# Nanobody substitutions against an AbiEii/AbiGii toxin family protein

The target is a nucleotidyl transferase AbiEii/AbiGii toxin family protein from Xanthomonadaceae.

Target sequence: MLALTPEQHALLKLPDPFGFLPKLAAEIRRDLPREVSHLNDQQLLAEVQRSYDHAAFELKLTRLPTLVKWVKFDVVSGGKLRQEPAVDLAIRNAPNPNLAAEDMLASAIAQSYWED

Starting nanobody (VHH), numbered sequentially along the chain: QVQLVETGGGLVQPGGSLRLSCTASGYSISENAMNWVRQAPGKGLEWLSGIKRRSGRTYYVDSVKGRFTISRDNAKNTLYLQMNSLQPDDTAVYFCARADKFGPIYFLVYWGQGTQVTVSS

The predicted pose of the binder on its target:
């Protein structure tokens, strides 16, 4: 059996983005309506698409639970998370990008706790 | 360029104390909430303590409350963690981290390299 490249493995495990991303956008609208209230449905889907494409193809995230979590945080951030060079560098070049992303996202505990 | 450098780790016997320091450069530590996080061998990251930027109010996870004290010296641009009554399960690499705001969410984006604390007989 021929060995698959890491990219081929990732592509085989990910769902069809055409059907998946509208469902993810709908889930975000359902679960986080206030956080995305400034976006209509077309704008929300566009943000979800941009966030997902960055995470899957630039950050090399390959685990669906990690991708879903990333997209939710990034969309709520207004895309600022994916645009931060320190975040991008820390994940993109990590030995395990999925773990690095999970660790970064886990640091988003208790929002009221950080506010002054 | 933002940098955080931890110092003060080492080997200590159970019941002992250490003070960790985190010196920041490239920004003033009063501009962001600052935090201590640790990673025990083979474990995930555990947030321990934080200090808010304006009020200086402090927060602790229950397992270290009463034993650890976070503080800062803005003039020296340095964050501290005073650790008392150390036990073997406190053995970990300790990191300081800066909280940055991304929309309504805060993340720990800038981290130091970590300092090893080992509590053993």
């Amino acid at each position: 059996m021929l060995a698959l490249t890491p990219e081929q493995h990732a592509l085989l495990k990910l769902p069809d983005p055409f059907g998946f991303l509208p469902k993810l956008a709908a889930e975000i609208r359902r679960d986080l309506p206030r956080e995305v209230s400034h976006l209509n449905d077309q704008q929300l889907l566009a943000e979800v698409q941009r966030s997902y494409d960055h995470a899957a193809f630039e950050l090399k995230l390959t685990r669906l639970p990690t991708l879903v979590k990333w997209v939710k945080f990034d969309v709520v951030s207004g895309g600022k998370l994916r645009q931060e060079p320190a975040v991008d560098l820390a994940i993109r070049n990590a030995p395990n990008p999925n773990l690095a992303a999970e660790d970064m996202l886990a640091s988003a505990i208790a929002q009221s706790y950080w506010e002054d | 360029q933002v940098q955080l450098v931890e110092t003060g780790g080492g080997l200590v016997q159970p019941g002992g104390s250490l003070r960790l320091s985190c010196t920041a450069s490239g920004y003033s530590i009063s501009e962001n909430a600052m935090n201590w996080v640790r990673q025990a061998p083979g474990k995930g990251l555990e947030w321990l303590s934080g200090i808010k930027r304006r009020s200086g109010r402090t927060y602790y996870v229950d397992s270290v409350k009463g034993r650890f004290t976070i503080s800062r010296d803005n003039a020296k641009n340095t964050l501290y963690l005073q650790m008392n009554s150390l036990q073997p399960d406190d053995t970990a690499v300790y990191f300081c981290a800066r909280a940055d705001k991304f929309g309504p969410i805060y993340f720990l984006v800038y981290w130091g390299q970590g300092t090893q604390v080992t509590v053993s007989s």

All structures and outcomes here are computed predictions, not laboratory measurements.

## 1. Y106P

In the binder's CDR3, Y106 rests against target W114 and E115. What does proline do in its place?

Result: The variant scores below the starting design, and its position on the target is uncertain. Losing the aromatic ring or restricting the backbone could be responsible.

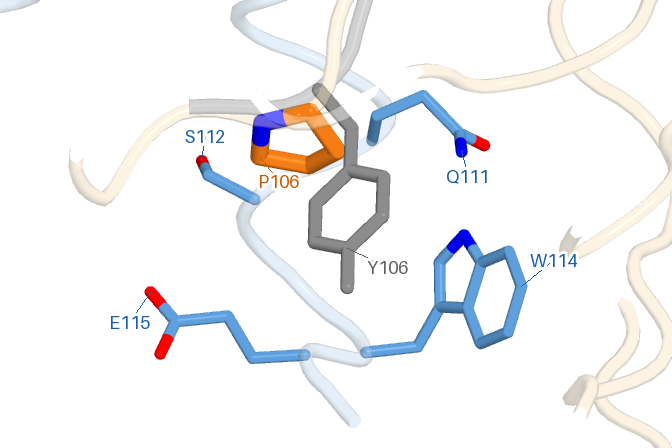
Y106P near target Q111, W114 and E115, with the old side chain gray, the new one orange and target residues blue. Here and below, any dashes link polar atoms that lie close in one sampled model; a bond that most other predictions lack is treated as absent in the text.

## 2. R54N/F102Y/Y106T

In CDR2, the backbone of R54 hydrogen-bonds to target D116. In CDR3, F102 contacts target K80, L81 and E84, and Y106 meets target W114 and E115. How does replacing all three fare?

Result: Predicted binding is much weaker than for the starting design. No reliable binding geometry emerges, and the substitutions' effects cannot be separated.

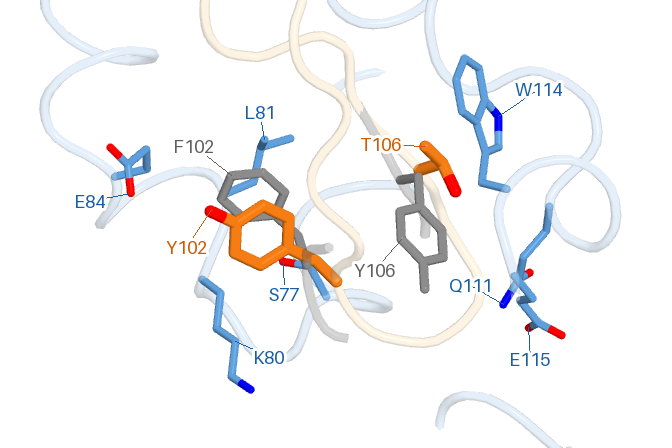
F102Y and Y106T laid onto the earlier design's pose, near target K80, L81, E84, W114 and E115.

## 3. F102L

The ring of binder F102 lies against target K80, L81 and E84, where a helix gives way to a loop. What happens with leucine there?

Result: F102L is predicted to stabilize the complex and becomes the best design so far. Leucine keeps the same partners, so a smaller, nonaromatic hydrophobic group may fit them more comfortably. Elsewhere, binder W47 gains contact with target A110, while binder N35 and A99 lose target W114 and binder I105 loses target F73.

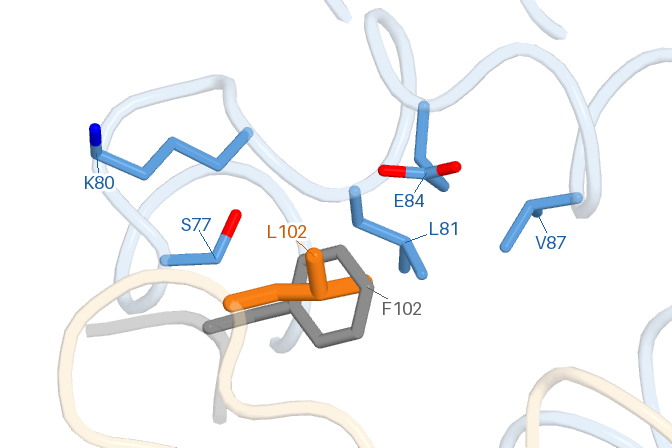
F102L beside target K80, L81 and E84.

## 4. G50Q/F107Y/V109I

G50 in CDR2 only grazes target W114. In CDR3, F107 sits among target F73, L81, M104, L105 and A108, and V109 touches target V87. What follows from enlarging all three?

Result: This variant scores far below the best design so far and cannot be placed reliably. Burying a tyrosine hydroxyl among nonpolar residues may be costly, though crowding at binder position 50 or 109 is also possible.

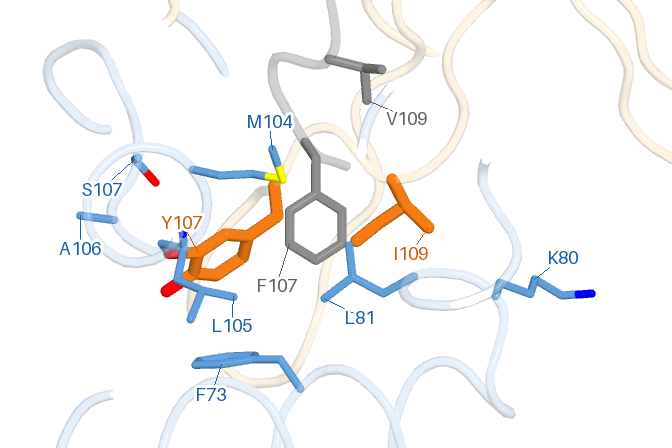
F107Y and V109I with target F73, L81, M104 and L105.

## 5. A33N/R53G/G56D

Neither A33 in CDR1 nor R53 and G56 in CDR2 touch the target consistently in the best design so far. Does substituting them matter?

Result: The variant is predicted to bind more tightly, and all three substitutions join F102L. Binder N33 hydrogen-bonds to target E115, while G53 and D56 make no lasting contact. Binder N35 gains a hydrogen bond to target Q111 and binder R57 a salt bridge to target D116, although binder F107 loses target L105. The added polar contacts may explain the gain, but no single substitution can be credited.

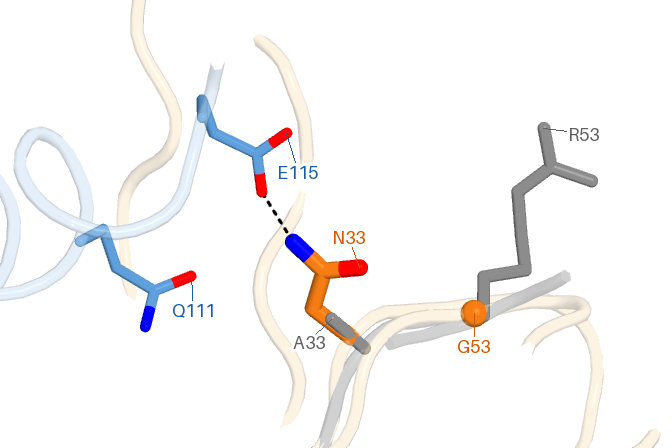
A33N and R53G with target Q111 and E115.

## 6. F107W/L108T

Binder F107 nestles against target F73, L81, M104 and A108. Its CDR3 neighbor L108 contacts target S107 and Q111, with a backbone hydrogen bond to that serine. How do tryptophan and threonine compare?

Result: Together they are predicted to destabilize the complex greatly. W107 additionally reaches target W70, V87 and L105, but T108 only brushes the target and lacks the backbone bond. Binder G44 and W47 gain contacts, while binder L45, R57 and I105 lose those with target D103, D116 and V76, respectively. The bulkier ring or the shorter threonine may shift how the nanobody sits.

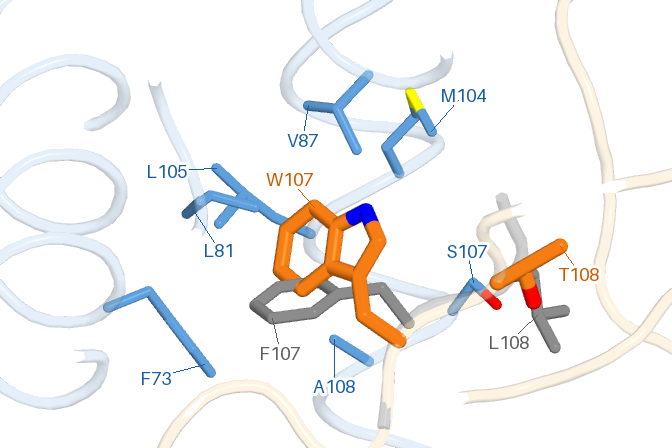
F107W and L108T among target F73, L81, M104 and S107.

## 7. L102F/P104G

In CDR3, L102 touches target K80, L81 and E84, and P104 leans on target V76 and S77. What happens when phenylalanine returns and glycine replaces the proline?

Result: The pair scores far below the best design so far, without a dependable pose. Phenylalanine is already less favored than leucine in variant 3, and glycine may add a cost by loosening the loop.

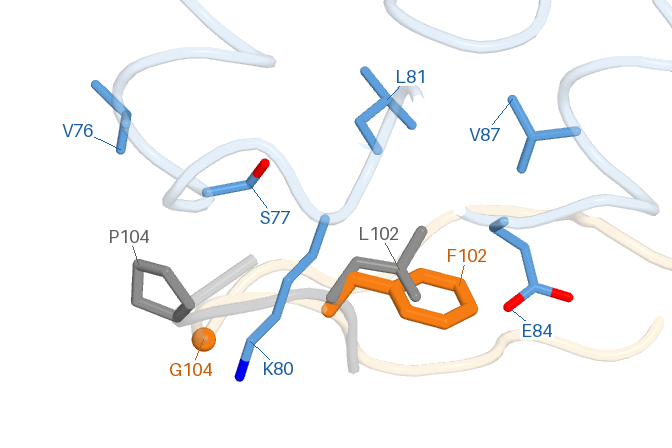
L102F and P104G near target V76, S77, K80 and L81.

## 8. R54G/A99S/Y106L

R54 in CDR2 now has no consistent target contact. In CDR3, A99 skims target Q111, and Y106 lies against target Q111 and E115. What is the effect of changing these three?

Result: Much weaker binding is predicted, and the binding geometry is unresolved. Y106 is the most involved of the old residues, so loss of its ring is a plausible but unisolated cause.

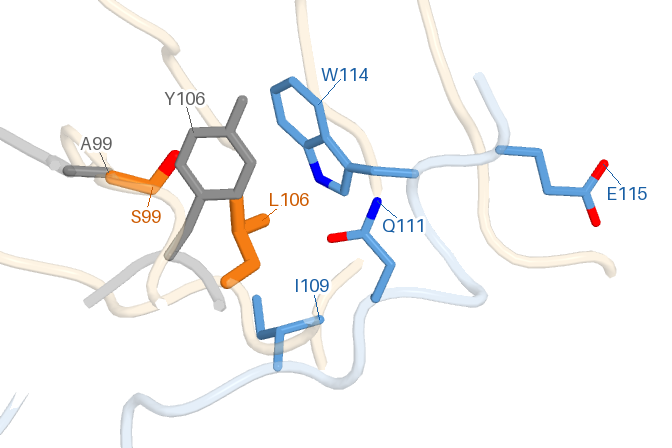
Y106L and A99S near target Q111, W114 and E115.

## 9. Y106F/F107P

Binder Y106 meets target Q111 and E115, while binder F107 covers target F73, L81, M104 and A108. How does the loop respond to losing the tyrosine hydroxyl and gaining a proline next door?

Result: The substitutions are predicted to destabilize the complex severely, leaving no trustworthy pose. Proline probably cannot fill the hydrophobic space that phenylalanine occupies, though the missing hydroxyl may also count.

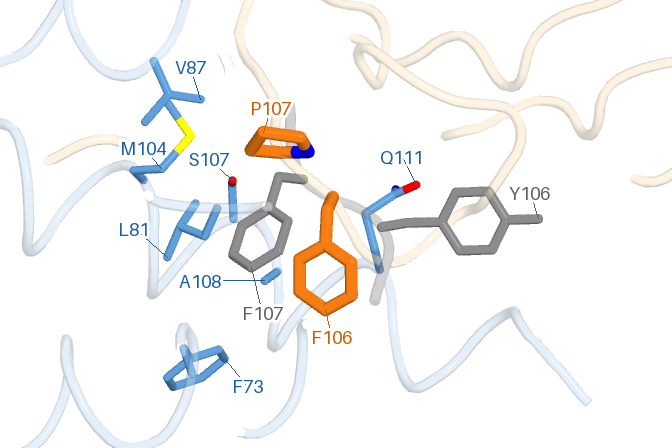
F107P and Y106F superimposed on the earlier design's pose, with target F73, L81, M104 and Q111.

## 10. I105W/L108D/Y110K

Along CDR3, I105 touches target F73 and V76, L108 contacts target S107 and Q111, and Y110 rests on target A86. What comes of introducing a large ring and two charges?

Result: The variant scores far below the best design so far, and its contacts cannot be assigned with confidence. Tryptophan may crowd the target helix, and the charged groups may pay a penalty for shedding water.

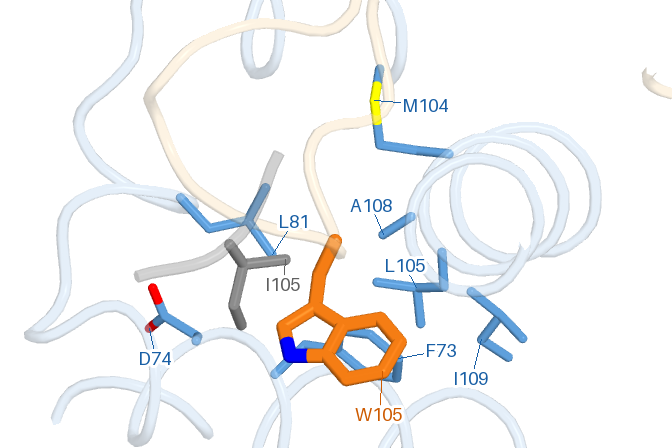
I105W laid onto the earlier design's pose, near target F73, L81, M104 and A108.

## 11. N33S/L102F

N33 in CDR1 hydrogen-bonds to target E115, and L102 in CDR3 contacts target K80, L81 and E84. How do serine and phenylalanine perform there?

Result: This combination is predicted to bind much more weakly. S33 keeps the hydrogen bond and also touches target W114, but F102 retains only target K80. Poorer packing at binder position 102 is the likelier cause, in line with variant 3, although serine is not tested alone.

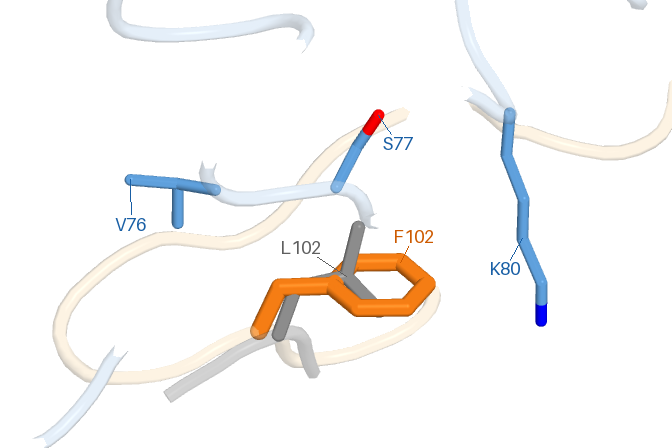
L102F with the old binder laid onto the new pose, beside target V76, S77 and K80.

## 12. N35Q/V109K/Y110I

N35 in CDR1 hydrogen-bonds to target Q111 and touches target W114. In CDR3, V109 meets target E84 and V87, and Y110 meets target A86. Where does this triple substitution place?

Result: It scores far below the best design so far, with no well-defined pose. Lysine might pair with target E84, but could also bring charge against nonpolar target V87. The longer glutamine or the lost aromatic ring may contribute too.

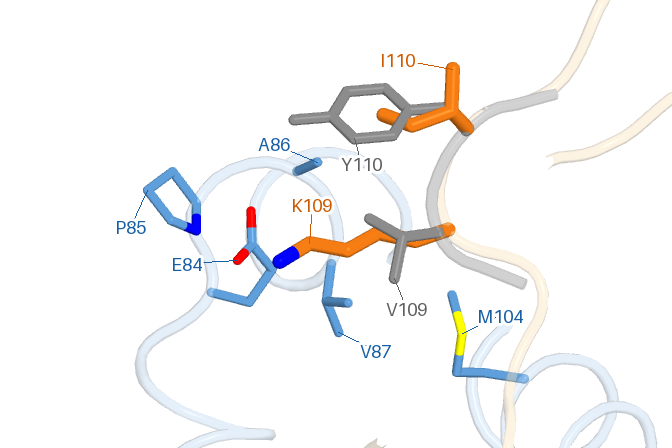
V109K and Y110I overlaid on the earlier design's pose, near target E84, A86 and V87.

## 13. Y106P

Binder Y106 now lies against target Q111 and E115, a somewhat different setting from variant 1. What does proline do in this background?

Result: Y106P is predicted to destabilize the complex strongly. Proline keeps both partners, but binder F107 loses target M104, binder L108 loses its backbone hydrogen bond to target S107, and binder Y110 loses target A86. Proline's constrained backbone probably displaces the following stretch of CDR3, showing how a substitution can preserve its own contacts while disturbing its neighbors'.

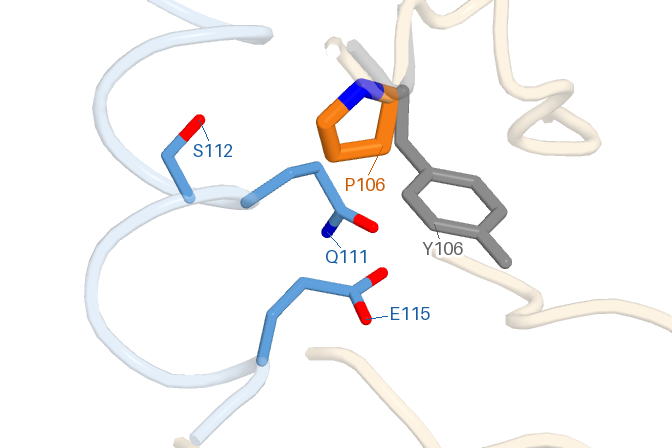
Y106P beside target Q111, S112 and E115.

## 14. R57K/L102Q

R57 in CDR2 forms a salt bridge with target D116, and binder L102 sits against target K80, L81 and E84. What if the first stays positive while the second turns polar?

Result: Binding is predicted to be far weaker, and the nanobody's placement is unclear. Glutamine's amide may suit target L81 and the neighboring side-chain stems poorly, and lysine may not reproduce arginine's geometry.

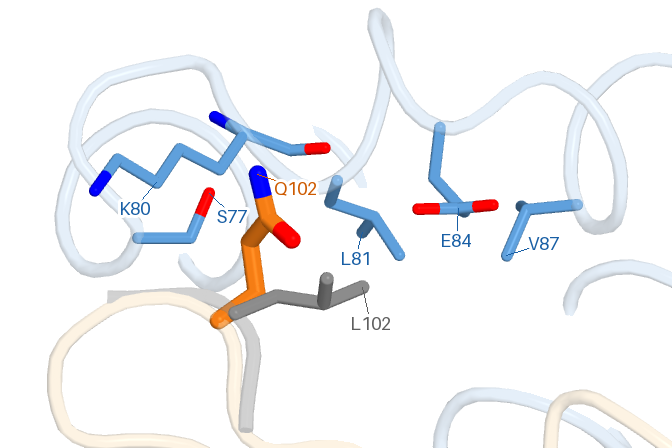
L102Q laid onto the earlier design's pose, with target K80, L81 and E84.

## 15. N33K/L108N

Binder N33 hydrogen-bonds to target E115. Binder L108 contacts target S107 and Q111 and bonds to the serine through its backbone. How do lysine and asparagine fare?

Result: The variant scores below the best design so far. K33 forms no salt bridge with target E115 and merely grazes target Q111. N108 still touches target S107 and hydrogen-bonds to target Q111, but the backbone bond is gone. The new bond apparently does not repay what is lost.

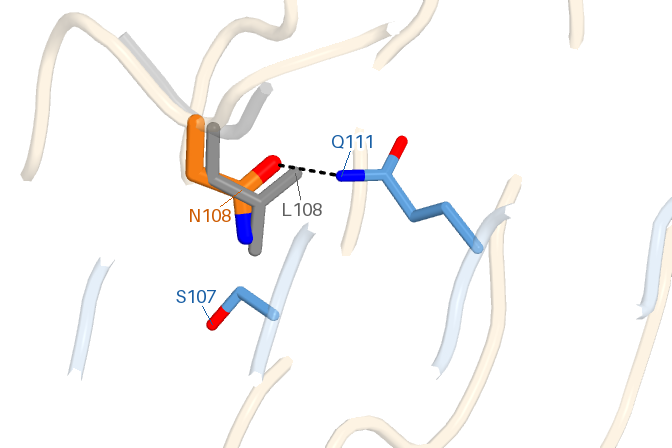
L108N next to target S107 and Q111.

## 16. Y59K/I105L

Y59 in CDR2 leans on target W114, and I105 in CDR3 touches target F73 and V76. What happens with lysine and leucine in their places?

Result: Tighter binding is predicted, making this the best design so far. K59 keeps contact with target W114 and hydrogen-bonds to the backbone of target Y113. Binder L105 retains only target V76, and binder A99 settles against target Q111. Lysine may help because its long stem can lie against a ring while its amine reaches a carbonyl, but the leucine could also contribute.

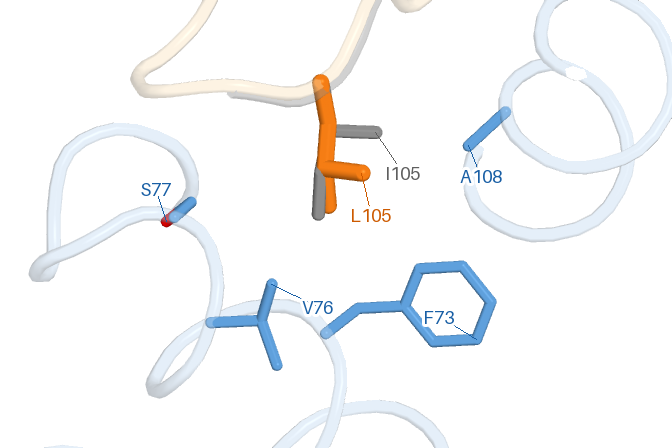
I105L near target F73, V76, S77 and A108.

## 17. L102V

Binder L102 still contacts target K80, L81 and E84. How does the smaller hydrophobic valine compare?

Result: L102V scores far below the best design so far and yields no reliable pose. Valine is shorter and branches nearer the backbone, so it may fail to reach this surface. Together with the phenylalanine variants, this suggests that shape matters here as well as hydrophobicity.

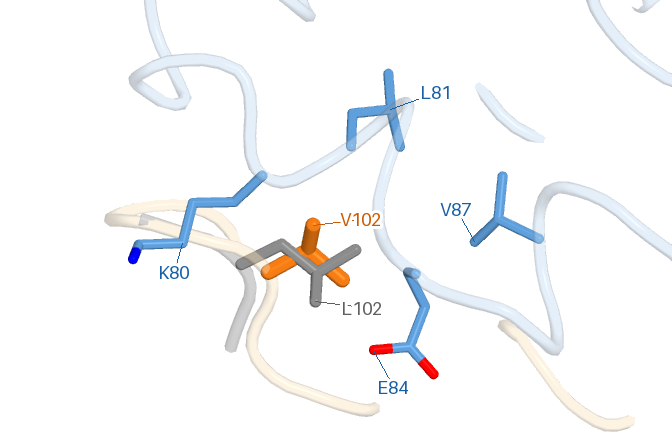
L102V with target K80, L81, E84 and V87.

## 18. L105N

Binder L105 rests against target V76. What is the effect of asparagine, which is similar in size but polar?

Result: The substitution is predicted to destabilize the complex greatly. N105 leaves target V76 and only skims target F73 and A108, although binder F107 regains target L105. An amide probably gains too little on this nonpolar surface to offset the lost hydrophobic contact.

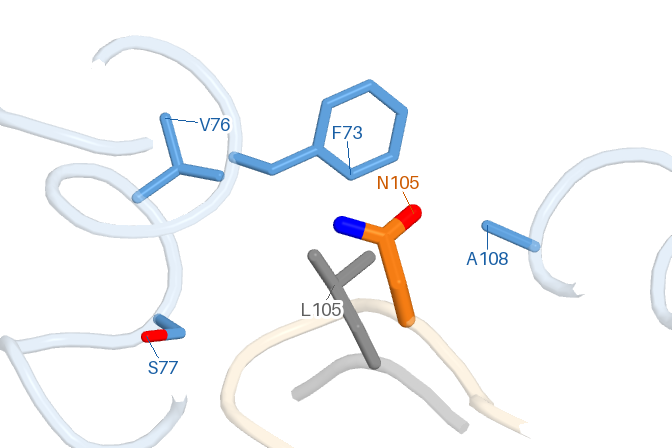
L105N among target F73, V76, S77 and A108.

## 19. N33E/N35E/I51Q

In CDR1, N33 now lies against target W114 and N35 hydrogen-bonds to target Q111. I51 in CDR2 has only a glancing contact with target W114. What do two glutamates and a glutamine bring?

Result: The variant is predicted to bind far more weakly. All three new residues just brush target W114, and the hydrogen bond disappears. Binder A99 and L108 lose target Q111, and binder Y106 loses target E115. Repulsion from target E115 and D116 is one possible cause, and the longer CDR1 side chains are another.

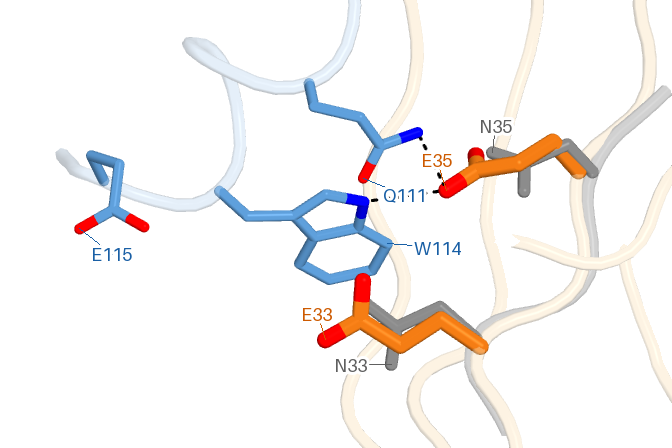
N33E and N35E near target Q111, W114 and E115.

## The overall best design

Variant 16 is the overall best, carrying A33N/R53G/G56D/Y59K/F102L/I105L. It scores far above the starting design, and its interface is predicted with confidence.

Final sequence: QVQLVETGGGLVQPGGSLRLSCTASGYSISENNMNWVRQAPGKGLEWLSGIKGRSDRTKYVDSVKGRFTISRDNAKNTLYLQMNSLQPDDTAVYFCARADKLGPLYFLVYWGQGTQVTVSS

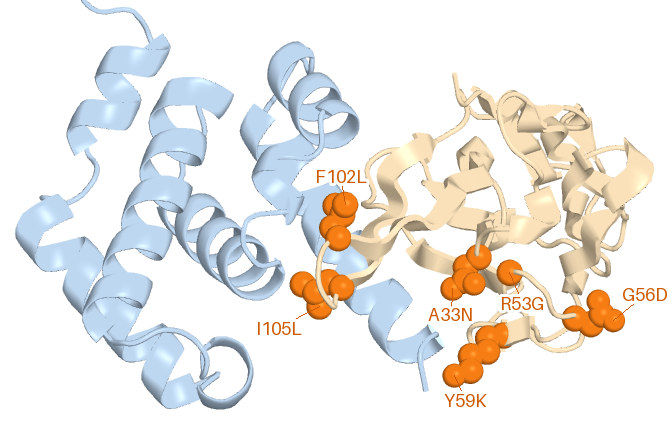
The whole final complex, with the target pale blue, the binder pale orange and side chains that differ from the start as orange spheres.

## What this target wants from a binder

The predictions favor a hydrophobic CDR3 fitted closely to the target's helices. Binder F107 occupies the patch formed by target F73, L81, M104 and A108, with binder P104, V109 and Y110 covering nearby surface. Single substitutions give the clearest preferences: leucine over phenylalanine or valine at binder position 102, leucine over asparagine at 105, and tyrosine over proline at 106. Binder L108 adds a backbone hydrogen bond to target S107, and each variant seen to lose it scores lower.

Around target Q111 to E115, the favored design uses polar side chains. Binder N35 hydrogen-bonds to target Q111, binder N33 touches target W114, binder K52 forms a salt bridge with target E115, and binder K59 reaches the backbone of target Y113. Framework L45 and W47 add contacts with target D103 and A110, respectively.

On the less direct evidence of combined substitutions, the predictions also favor avoiding replacements for binder F107, polar or charged side chains at binder positions 102, 108 and 109, and glutamates at 33 and 35.